# Designing a minibinder for a phosphocholine cytidylyltransferase family protein

The target is a phosphocholine cytidylyltransferase family protein from Bacillota.

Target sequence: MSKIDNAIIMAAGFGTRMRPLTYETPKPLIPVHGQPMIESVIAGLHQNNIEDITVVVGYLGEQFNYLPTKYPGIKLISNPYYDRYNNISSLYVARNELKNTVILDGDQLIMNPQILRREFKNSGYAGTKINGWSDEWIMHIDEQNKIVSCDRDGNDHGWRLYSLSKWTAEDSKKLKVYLTQDFENNERHDIYWDDIAMFEHFDDFSLEMMPINADDIVEIDSIDQLKKVNSLK

Starting binder sequence: MTKQERQAKALIARLEVIADLAETANLDELAELQAEHDEIVAIAARQGNDPRVKNAFAMARAHLREQQVRRKRKQ

A model of the two together, with the target as the first chain:
């Protein structure tokens, strides 16, 4: 049994699907019911006594500068590659923060903070069982919830992946080695950091699907979805 | 609206069309969209450094790259 030491929040992306709002506001700072989305994530982490928090910033990164003042224990790391490389670069610049670590996107709402509990058994990703077709990443599992494969182009059965993963210190050491190998040595700049353990080096990890309820995380990927979520209060 | 604001709005609109077309483009079409994006960058450089245009072309460039990766992954 492992216990989370710290969090890495990914907040460097463009949020292209939220334009025109994201021309001037980074997506994690777009308010939902008056609160920036990333502050929902920070609040969930704090409710679980996870106070060592690194936010990886890039696009409009200066707008995040208020966070360390408002929330003790937050530090910012800038990703200088955000406009040229895929999000492997975001975990690469934060690789020295990898311990017993929870990694999650800052542009989502944490509705159930219990999913961020510190105690966990194996490295893995949060997921929900899909009902019908989903074009997300779809995890397939064995009887012990071990991830045995993942579809990047959707499926009509399996478990859709959420941007919430927990990593043991042992697996974090492997992640750091593979980040350095793939990003620096092999110039793999066009992949997601999630590709490392789920695809590129899959046989070297034993990942668990960690079930959550579909309402535990709210993802907002369009202006229409933002309007809908704001109207539900 | 100022002349600079109209020019910025026009460039942003072209970038939005590029991003929309990229979602269904094949690799040859993506190369053409990349060339158009580069032309818009050159126009923006001659008109000054409007931060809204800079942000919009960075977004469009990142979107084009993502679509290129997806098309190459399927080969």
């Amino acid at each position: 049994m492992s216990k989370i030491d710290n969090a890495i929040i990914m907040a460097a992306g463009f949020g292209t699907r939220m334009r025109p709002l994201t021309y001037e506001t980074p997506k994690p700072l777009i308010p939902v019911h008056g609160q920036p989305m990333i502050e929902s994530v920070i609040a969930g982490l704090h409710q679980n006594n996870i106070e060592d928090i690194t936010v990886v910033v890039g696009y409009l990164g200066e707008q995040f500068n208020y966070l360390p003042t408002k929330y003790p224990g937050i530090k910012l790391i800038s990703n200088p590659y955000y406009d040229r490389y895929n999000n492997i670069s975001s975990l690469y610049v934060a690789r020295n923060e990898l311990k017993n670590t929870v990694i999650l996107d800052g542009d989502q709402l944490i509705m159930n903070p219990q999913i961020l509990r510190r105690e966990f058994k194996n490295s893995g990703y949060a997921g929900t069982k899909i009902n019908g077709w989903s074009d997300e990443w779809i995890m397939h599992i064995d009887e012990q919830n071990k991830i045995v494969s993942c579809d990047r182009d959707g499926n009509d059965h399996g478990w859709r992946l959420y941007s919430l993963s927990k990593w043991t210190a042992e697996d974090s050491k492997k992640l750091k080695v593979y980040l350095t190998q793939d990003f620096e040595n092999n110039e793999r700049h066009d992949i997601y950091w999630d590709d490392i353990a789920m695809f590129e080096h899959f046989d070297d990890f034993s990942l668990e699907m960690m079930p959550i309820n579909a309402d535990d995380i709210v993802e907002i990927d369009s202006i229409d979805q933002l309007k809908k979520v704001n109207s539900l209060k | 609206m100022t002349k600079q604001e109209r020019q910025a709005k026009a460039l942003i609109a072209r970038l939005e069309v590029i991003a929309d077309l990229a979602e269904t483009a094949n690799l040859d079409e993506l190369a053409e969209l990349q060339a158009e994006h580069d032309e818009i960058v050159a126009i923006a450089a001659r008109q000054g450094n409007d931060p809204r245009v800079k942000n919009a072309f960075a977004m469009a460039r990142a979107h084009l790259r993502e679509q290129q990766v997806r098309r190459k992954r399927k080969q």

All structures and outcomes here come from computation, and none has been measured in the laboratory.

## The surface around target Tyr23 and the far end of binder helix 3

What happens when the starting design, our first template, receives p.Asn55Met in helix 3?

Prediction: Computed binding goes down, and the template stays. Binder Asn55 hydrogen-bonds to the backbone of target Tyr23 and rests against target Tyr59. A methionine side chain has no amide to make that bond, which may be the cause, but this candidate cannot be placed reliably on the target, so its contacts are unknown.

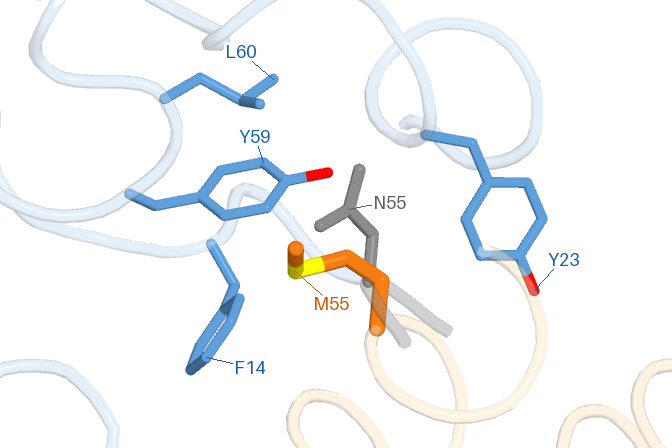
The p.Asn55Met edit, with the old side chain in gray, the new one in orange, and target Phe14, Tyr23, Tyr59 and Leu60 in blue. Each close-up shows one of several predicted models, with close polar atoms joined by dashes; the discussion ignores those that don't recur across predictions.

Farther along helix 3, what does the charge reversal p.Arg70Glu do?

Prediction: The edit is predicted to be advantageous, and the candidate becomes the template. Neither arginine nor glutamate holds a consistent contact with the target in this comparison, so direct contacts do not explain the gain.

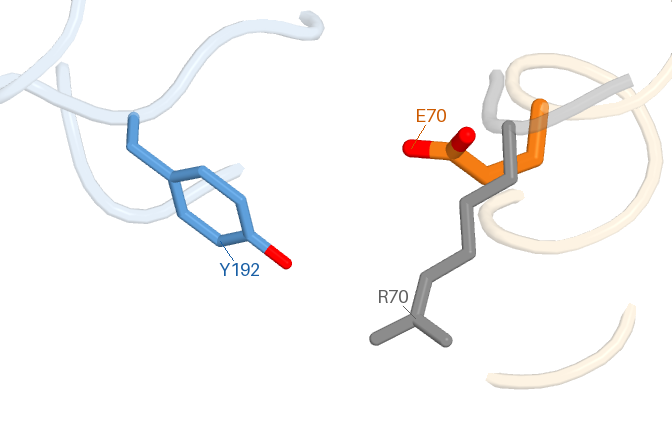
The p.Arg70Glu edit, shown with target Tyr192.

On helix 1, how does the larger hydrophobic side chain of p.Ala19Ile fare?

Prediction: It is predicted to strengthen binding and is carried forward. Binder Ala19 only grazes target Arg19, whereas isoleucine lies against both Thr16 and Arg19 of the target. Threonine's methyl group and arginine's hydrocarbon stem offer nonpolar surface, and the added carbons probably fill space beside them.

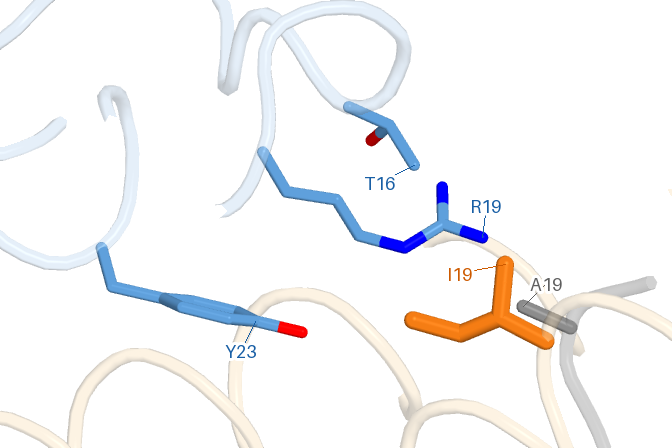
The p.Ala19Ile edit beside target Thr16, Arg19 and Tyr23.

## The charged target residues Asp190 and Arg19

What follows from placing an acid on helix 3 with p.Val69Glu?

Prediction: This candidate scores below the template and is set aside. Glutamate touches target Asp190 as valine does, but brings a negative charge close to another, which may contribute to the loss. Elsewhere, binder Arg52 loses contact with target Glu24, and binder Arg73 loses its salt bridge to target Asp153.

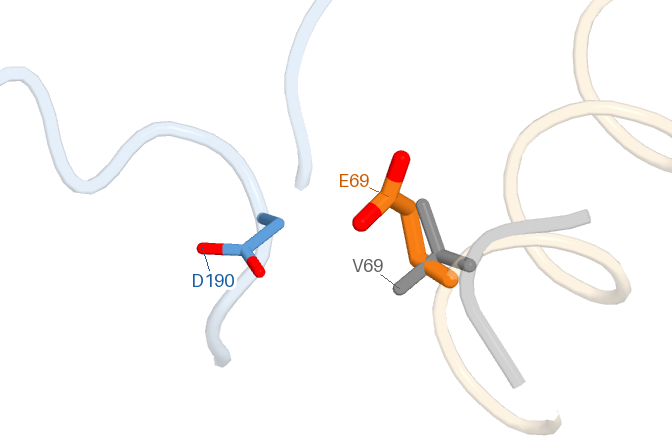
The p.Val69Glu edit next to target Asp190.

And what if the same side chain grows by a carbon, with p.Val69Ile?

Prediction: The edit is predicted to be tolerated, with no clear change, so the template keeps valine. Both branched, nonpolar residues sit against target Asp190, and the extra carbon finds no new partner.

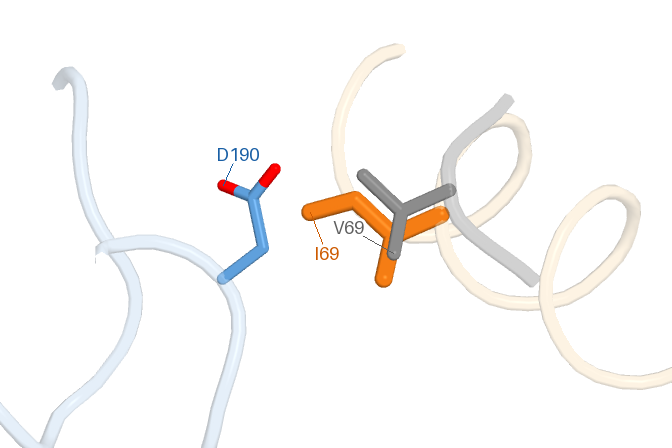
The p.Val69Ile edit next to target Asp190.

Back on helix 1, does it matter if an acid is shortened by p.Glu16Asp?

Prediction: Computed binding goes up, and Asp16 joins the template. Binder Glu16 hydrogen-bonds to target Tyr23 and leans against it. Aspartate preserves both interactions and adds a salt bridge to target Arg19, although binder Arg52 loses contact with target Glu24. Since the charge is unchanged, the likely benefit is geometric: the shorter side chain holds its carboxylate where it can serve both partners.

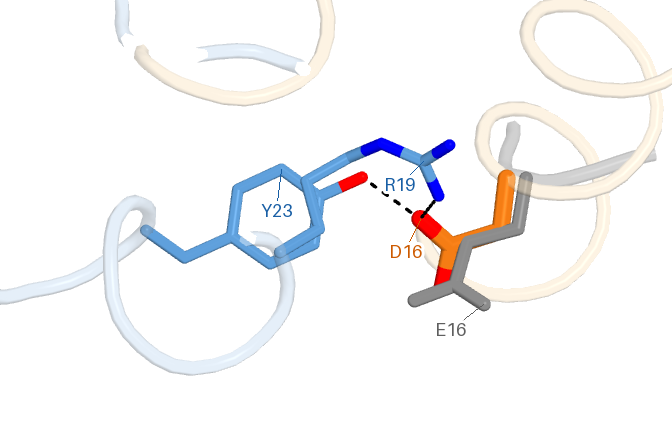
The p.Glu16Asp edit with target Arg19 and Tyr23.

Leucine branches much as aspartate does but is nonpolar, so what comes of p.Asp16Leu?

Prediction: It is predicted to be severely damaging, and aspartate stays. The salt bridge to target Arg19 and the hydrogen bond to target Tyr23 disappear, and leucine merely brushes those residues. Binder Met59 also loses contact with target Arg19. A new salt bridge from binder Arg61 to target Asp83 does not compensate, which suggests that this site depends on polar chemistry as well as shape.

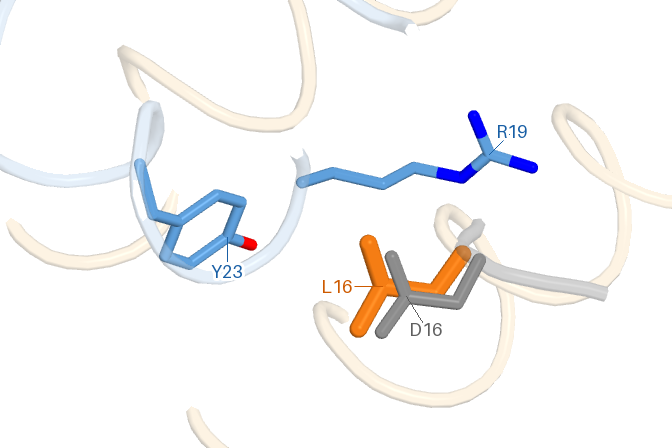
The p.Asp16Leu edit with target Arg19 and Tyr23.

How does a positive charge facing target Asp190 perform, with p.Val69Lys?

Prediction: Lysine is predicted to weaken binding and is not kept. It touches target Asp190, like valine, without forming a salt bridge. Packing is also lost between binder Asp16 and target Tyr23, binder Ile19 and target Thr16, and binder Arg65 and target Arg84. Both charges fare worse at position 69 while isoleucine is tolerated, so a branched, nonpolar side chain seems to suit it, despite the neighboring acid.

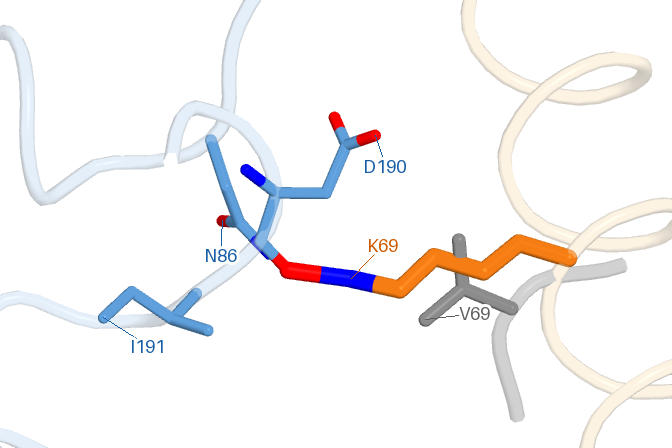
The p.Val69Lys edit with target Asn86, Asp190 and Ile191.

## The patch formed by target Thr16, Arg19 and Tyr23

What is the effect of putting proline into helix 3 with p.Ala56Pro?

Prediction: The candidate scores above the template and replaces it. Alanine and proline both rest against target Tyr23, so no new partner explains the result. Proline often disrupts helices, but here its ring may fit the tyrosine better or usefully restrict the backbone.

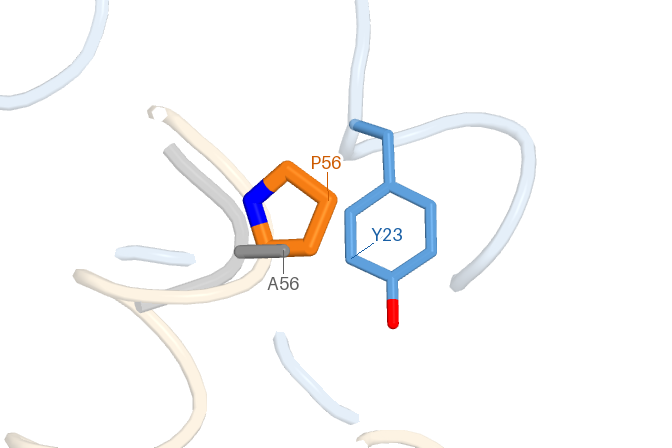
The p.Ala56Pro edit beside target Tyr23.

One residue earlier, what does trading an amide for a small hydrophobic group, p.Asn55Val, bring?

Prediction: The trade is predicted to diminish binding, so asparagine remains. Valine contacts target Tyr23 and Tyr59 but cannot reproduce asparagine's hydrogen bond to the Tyr23 backbone. Binder Met59 also loses contact with target Thr16. Nonpolar packing apparently does not replace that bond.

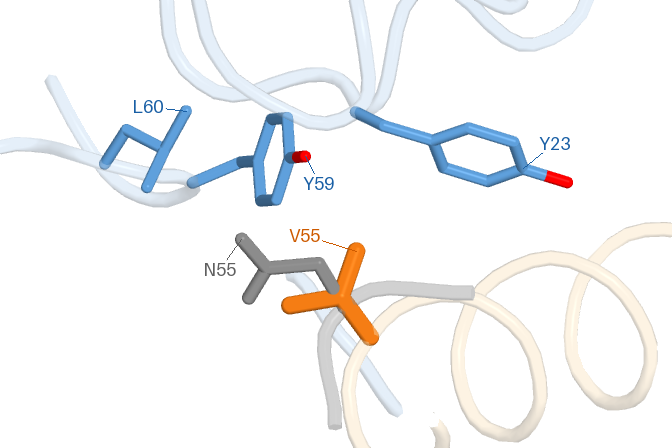
The p.Asn55Val edit with target Tyr23, Tyr59 and Leu60.

What if that position keeps its shape and acquires a charge, with p.Asn55Asp?

Prediction: Computed binding goes down sharply, and the template is unchanged. The binder shifts on the target, with Asp55 touching target Arg19 and Tyr23 and forming a salt bridge to the arginine. The backbone hydrogen bond and the contact with target Tyr59 are gone. Binder Asp16 also stops packing against target Tyr23, and binder Arg73 loses its salt bridge to target Asp153. Methionine, valine and aspartate all lack asparagine's side-chain hydrogen-bond donor, a plausible common cause of their losses.

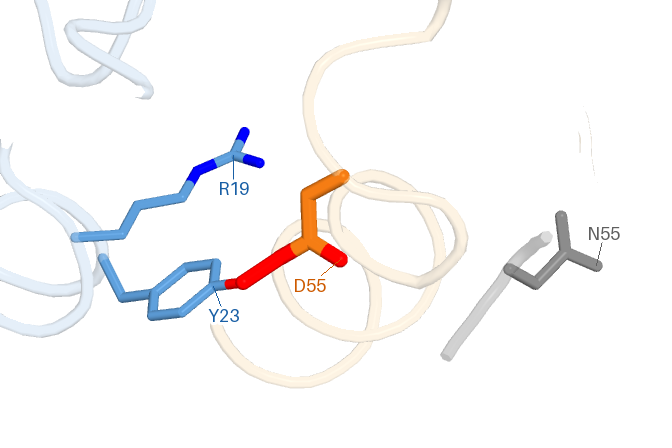
The p.Asn55Asp edit with target Arg19 and Tyr23, the old binder superimposed on the new pose.

On helix 1, how does a smaller, more polar residue do in p.Ile12Thr?

Prediction: This candidate scores far below the template and is dropped. Threonine still touches target Tyr23, as isoleucine does, while distant binder Arg73 loses its packing against target Arg152. The contacts alone do not account for so large a loss, though threonine presumably offers the aromatic ring less nonpolar surface.

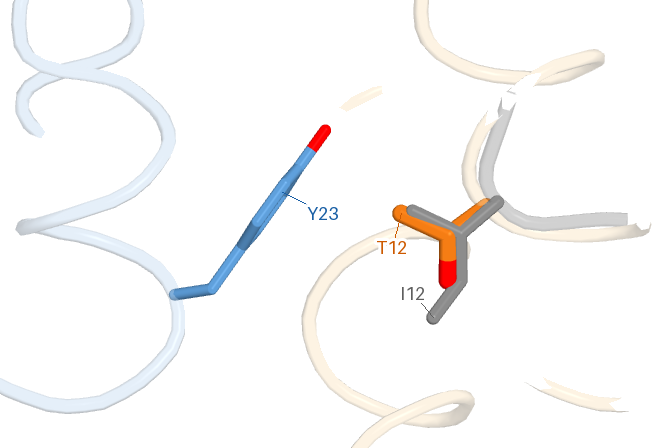
The p.Ile12Thr edit beside target Tyr23.

What about a long, charged residue there, with p.Ile12Arg?

Prediction: Arginine is predicted to weaken binding greatly, and Ile12 is retained. Contact with target Tyr23 persists, while the salt bridge from binder Arg73 to target Asp153 is lost. Together with threonine, this suggests that reaching the tyrosine is not enough, and that position 12 needs a well-fitting hydrophobic group.

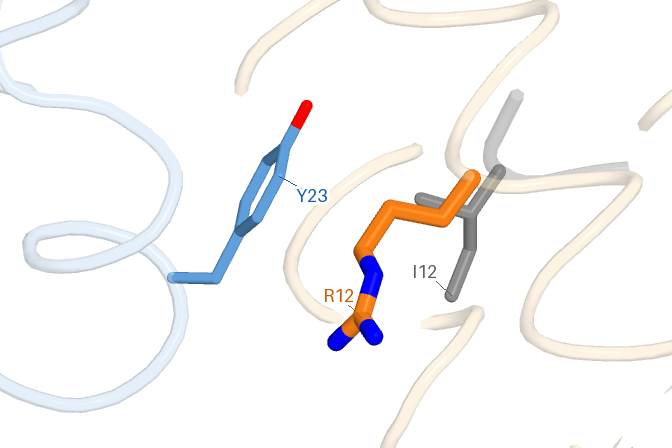
The p.Ile12Arg edit beside target Tyr23.

How does helix 1 respond to an aromatic ring, introduced by p.Ile19Phe?

Prediction: The edit is predicted to be highly damaging and is left out. Binder Ile19 lies against target Thr16 and Arg19, but the phenylalanine candidate has no trustworthy bound arrangement to compare. Since isoleucine outperforms both alanine and phenylalanine, the space may suit a medium-sized side chain.

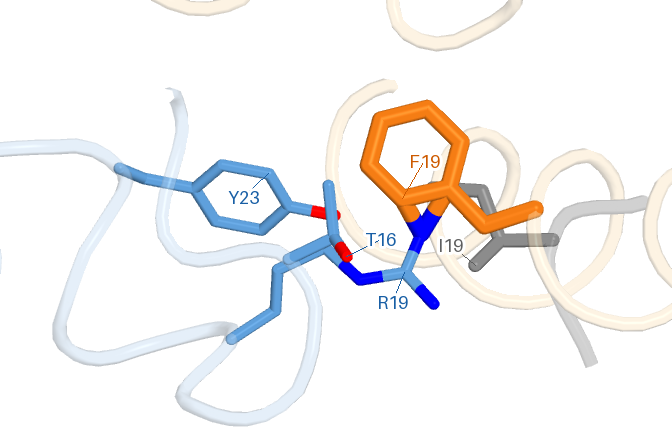
The p.Ile19Phe edit with target Thr16, Arg19 and Tyr23.

## Binder helix 3 and the target loops at Phe14 and Arg84

What happens when an amide is added in the middle of helix 3, with p.Ala62Asn?

Prediction: It is predicted to boost binding, and the candidate becomes the template. Asparagine keeps alanine's contact with target Phe14. The new interactions arise a helical turn away, where binder Arg65 now rests against target Tyr85 and hydrogen-bonds to target Asn86. The benefit may therefore be indirect, through the positioning of that arginine.

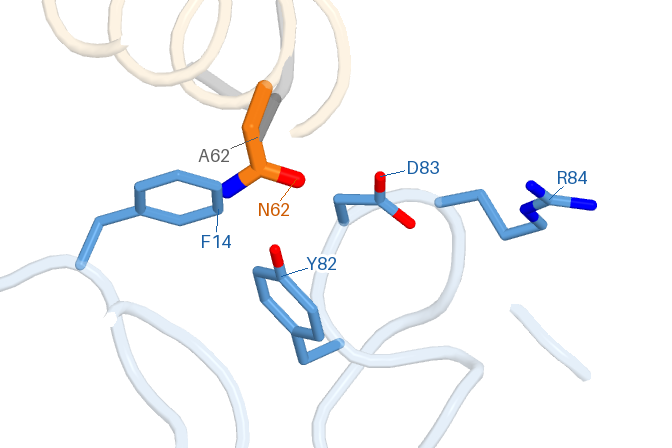
The p.Ala62Asn edit with target Phe14, Tyr82, Asp83 and Arg84.

On the same helix, what does a shorter polar side chain do in p.Gln68Thr?

Prediction: The candidate scores about level with the template, which keeps glutamine. Neither residue engages the target consistently, in keeping with a position that contributes little to the interface.

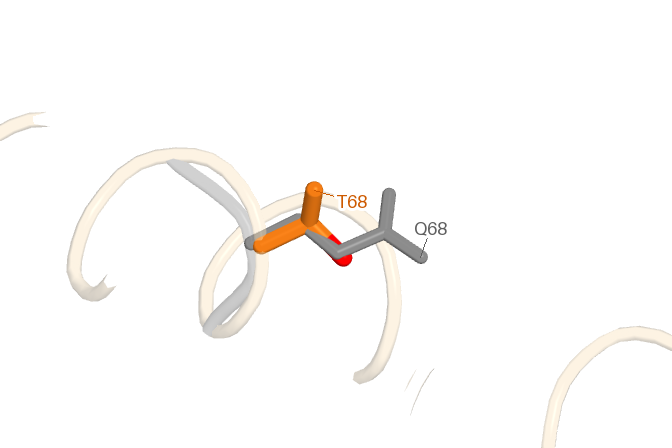
The p.Gln68Thr edit, with no target residue near enough to be drawn.

## What the target wants from a binder

The best design overall carries p.Glu16Asp + p.Ala19Ile + p.Ala56Pro + p.Ala62Asn + p.Arg70Glu. It scores far above the starting design, and its interface is predicted with confidence.

Final binder sequence: MTKQERQAKALIARLDVIIDLAETANLDELAELQAEHDEIVAIAARQGNDPRVKNPFAMARNHLREQQVERKRKQ

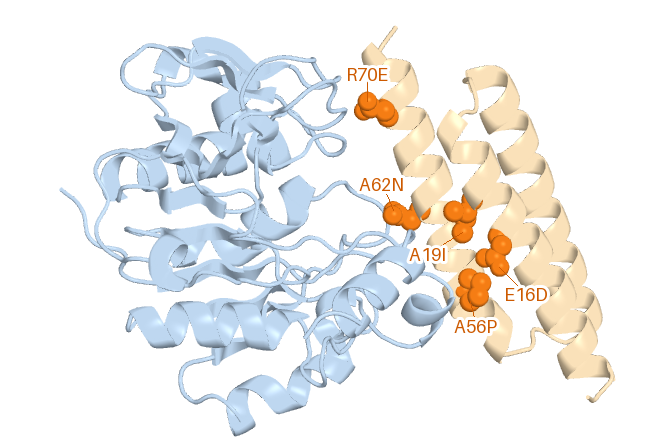
The whole final complex, with the target in pale blue, the binder in pale orange and the side chains that differ from the start as orange spheres.

On binder helix 1, the predictions favor a close fit to target Thr16, Arg19 and Tyr23. That means hydrophobic Ile12 against the tyrosine, a short acid at position 16 linking the tyrosine and arginine, and a medium-sized aliphatic residue at position 19. Binder Asp20, which is never varied, also forms a salt bridge to target Arg19.

On helix 3, they favor Asn55 for its hydrogen bond to the backbone of target Tyr23, Pro56 against the same tyrosine, Asn62 against target Phe14, and valine or isoleucine at position 69 against target Asp190. Glutamate is preferred to arginine at position 70 for reasons that remain unclear, especially as it ends up near the like charge of target Asp153.

Other parts of the modelled interface are untested by edits. Binder Met59 lies among target Phe14, Thr16, Arg19, Thr22, Tyr23 and Tyr59. Binder Arg65 holds the target loop from Arg84 to Asn86, and binder Arg73 and Lys74 pair with target Asp153.

The predictions argue against polar or charged replacements at binder position 12, a nonpolar residue at 16, a bulky ring at 19, loss of the amide at 55, and either charge at 69. They favor a new salt bridge when it preserves the hydrogen bonds to target Tyr23, and disfavor the candidates that gain one at their expense.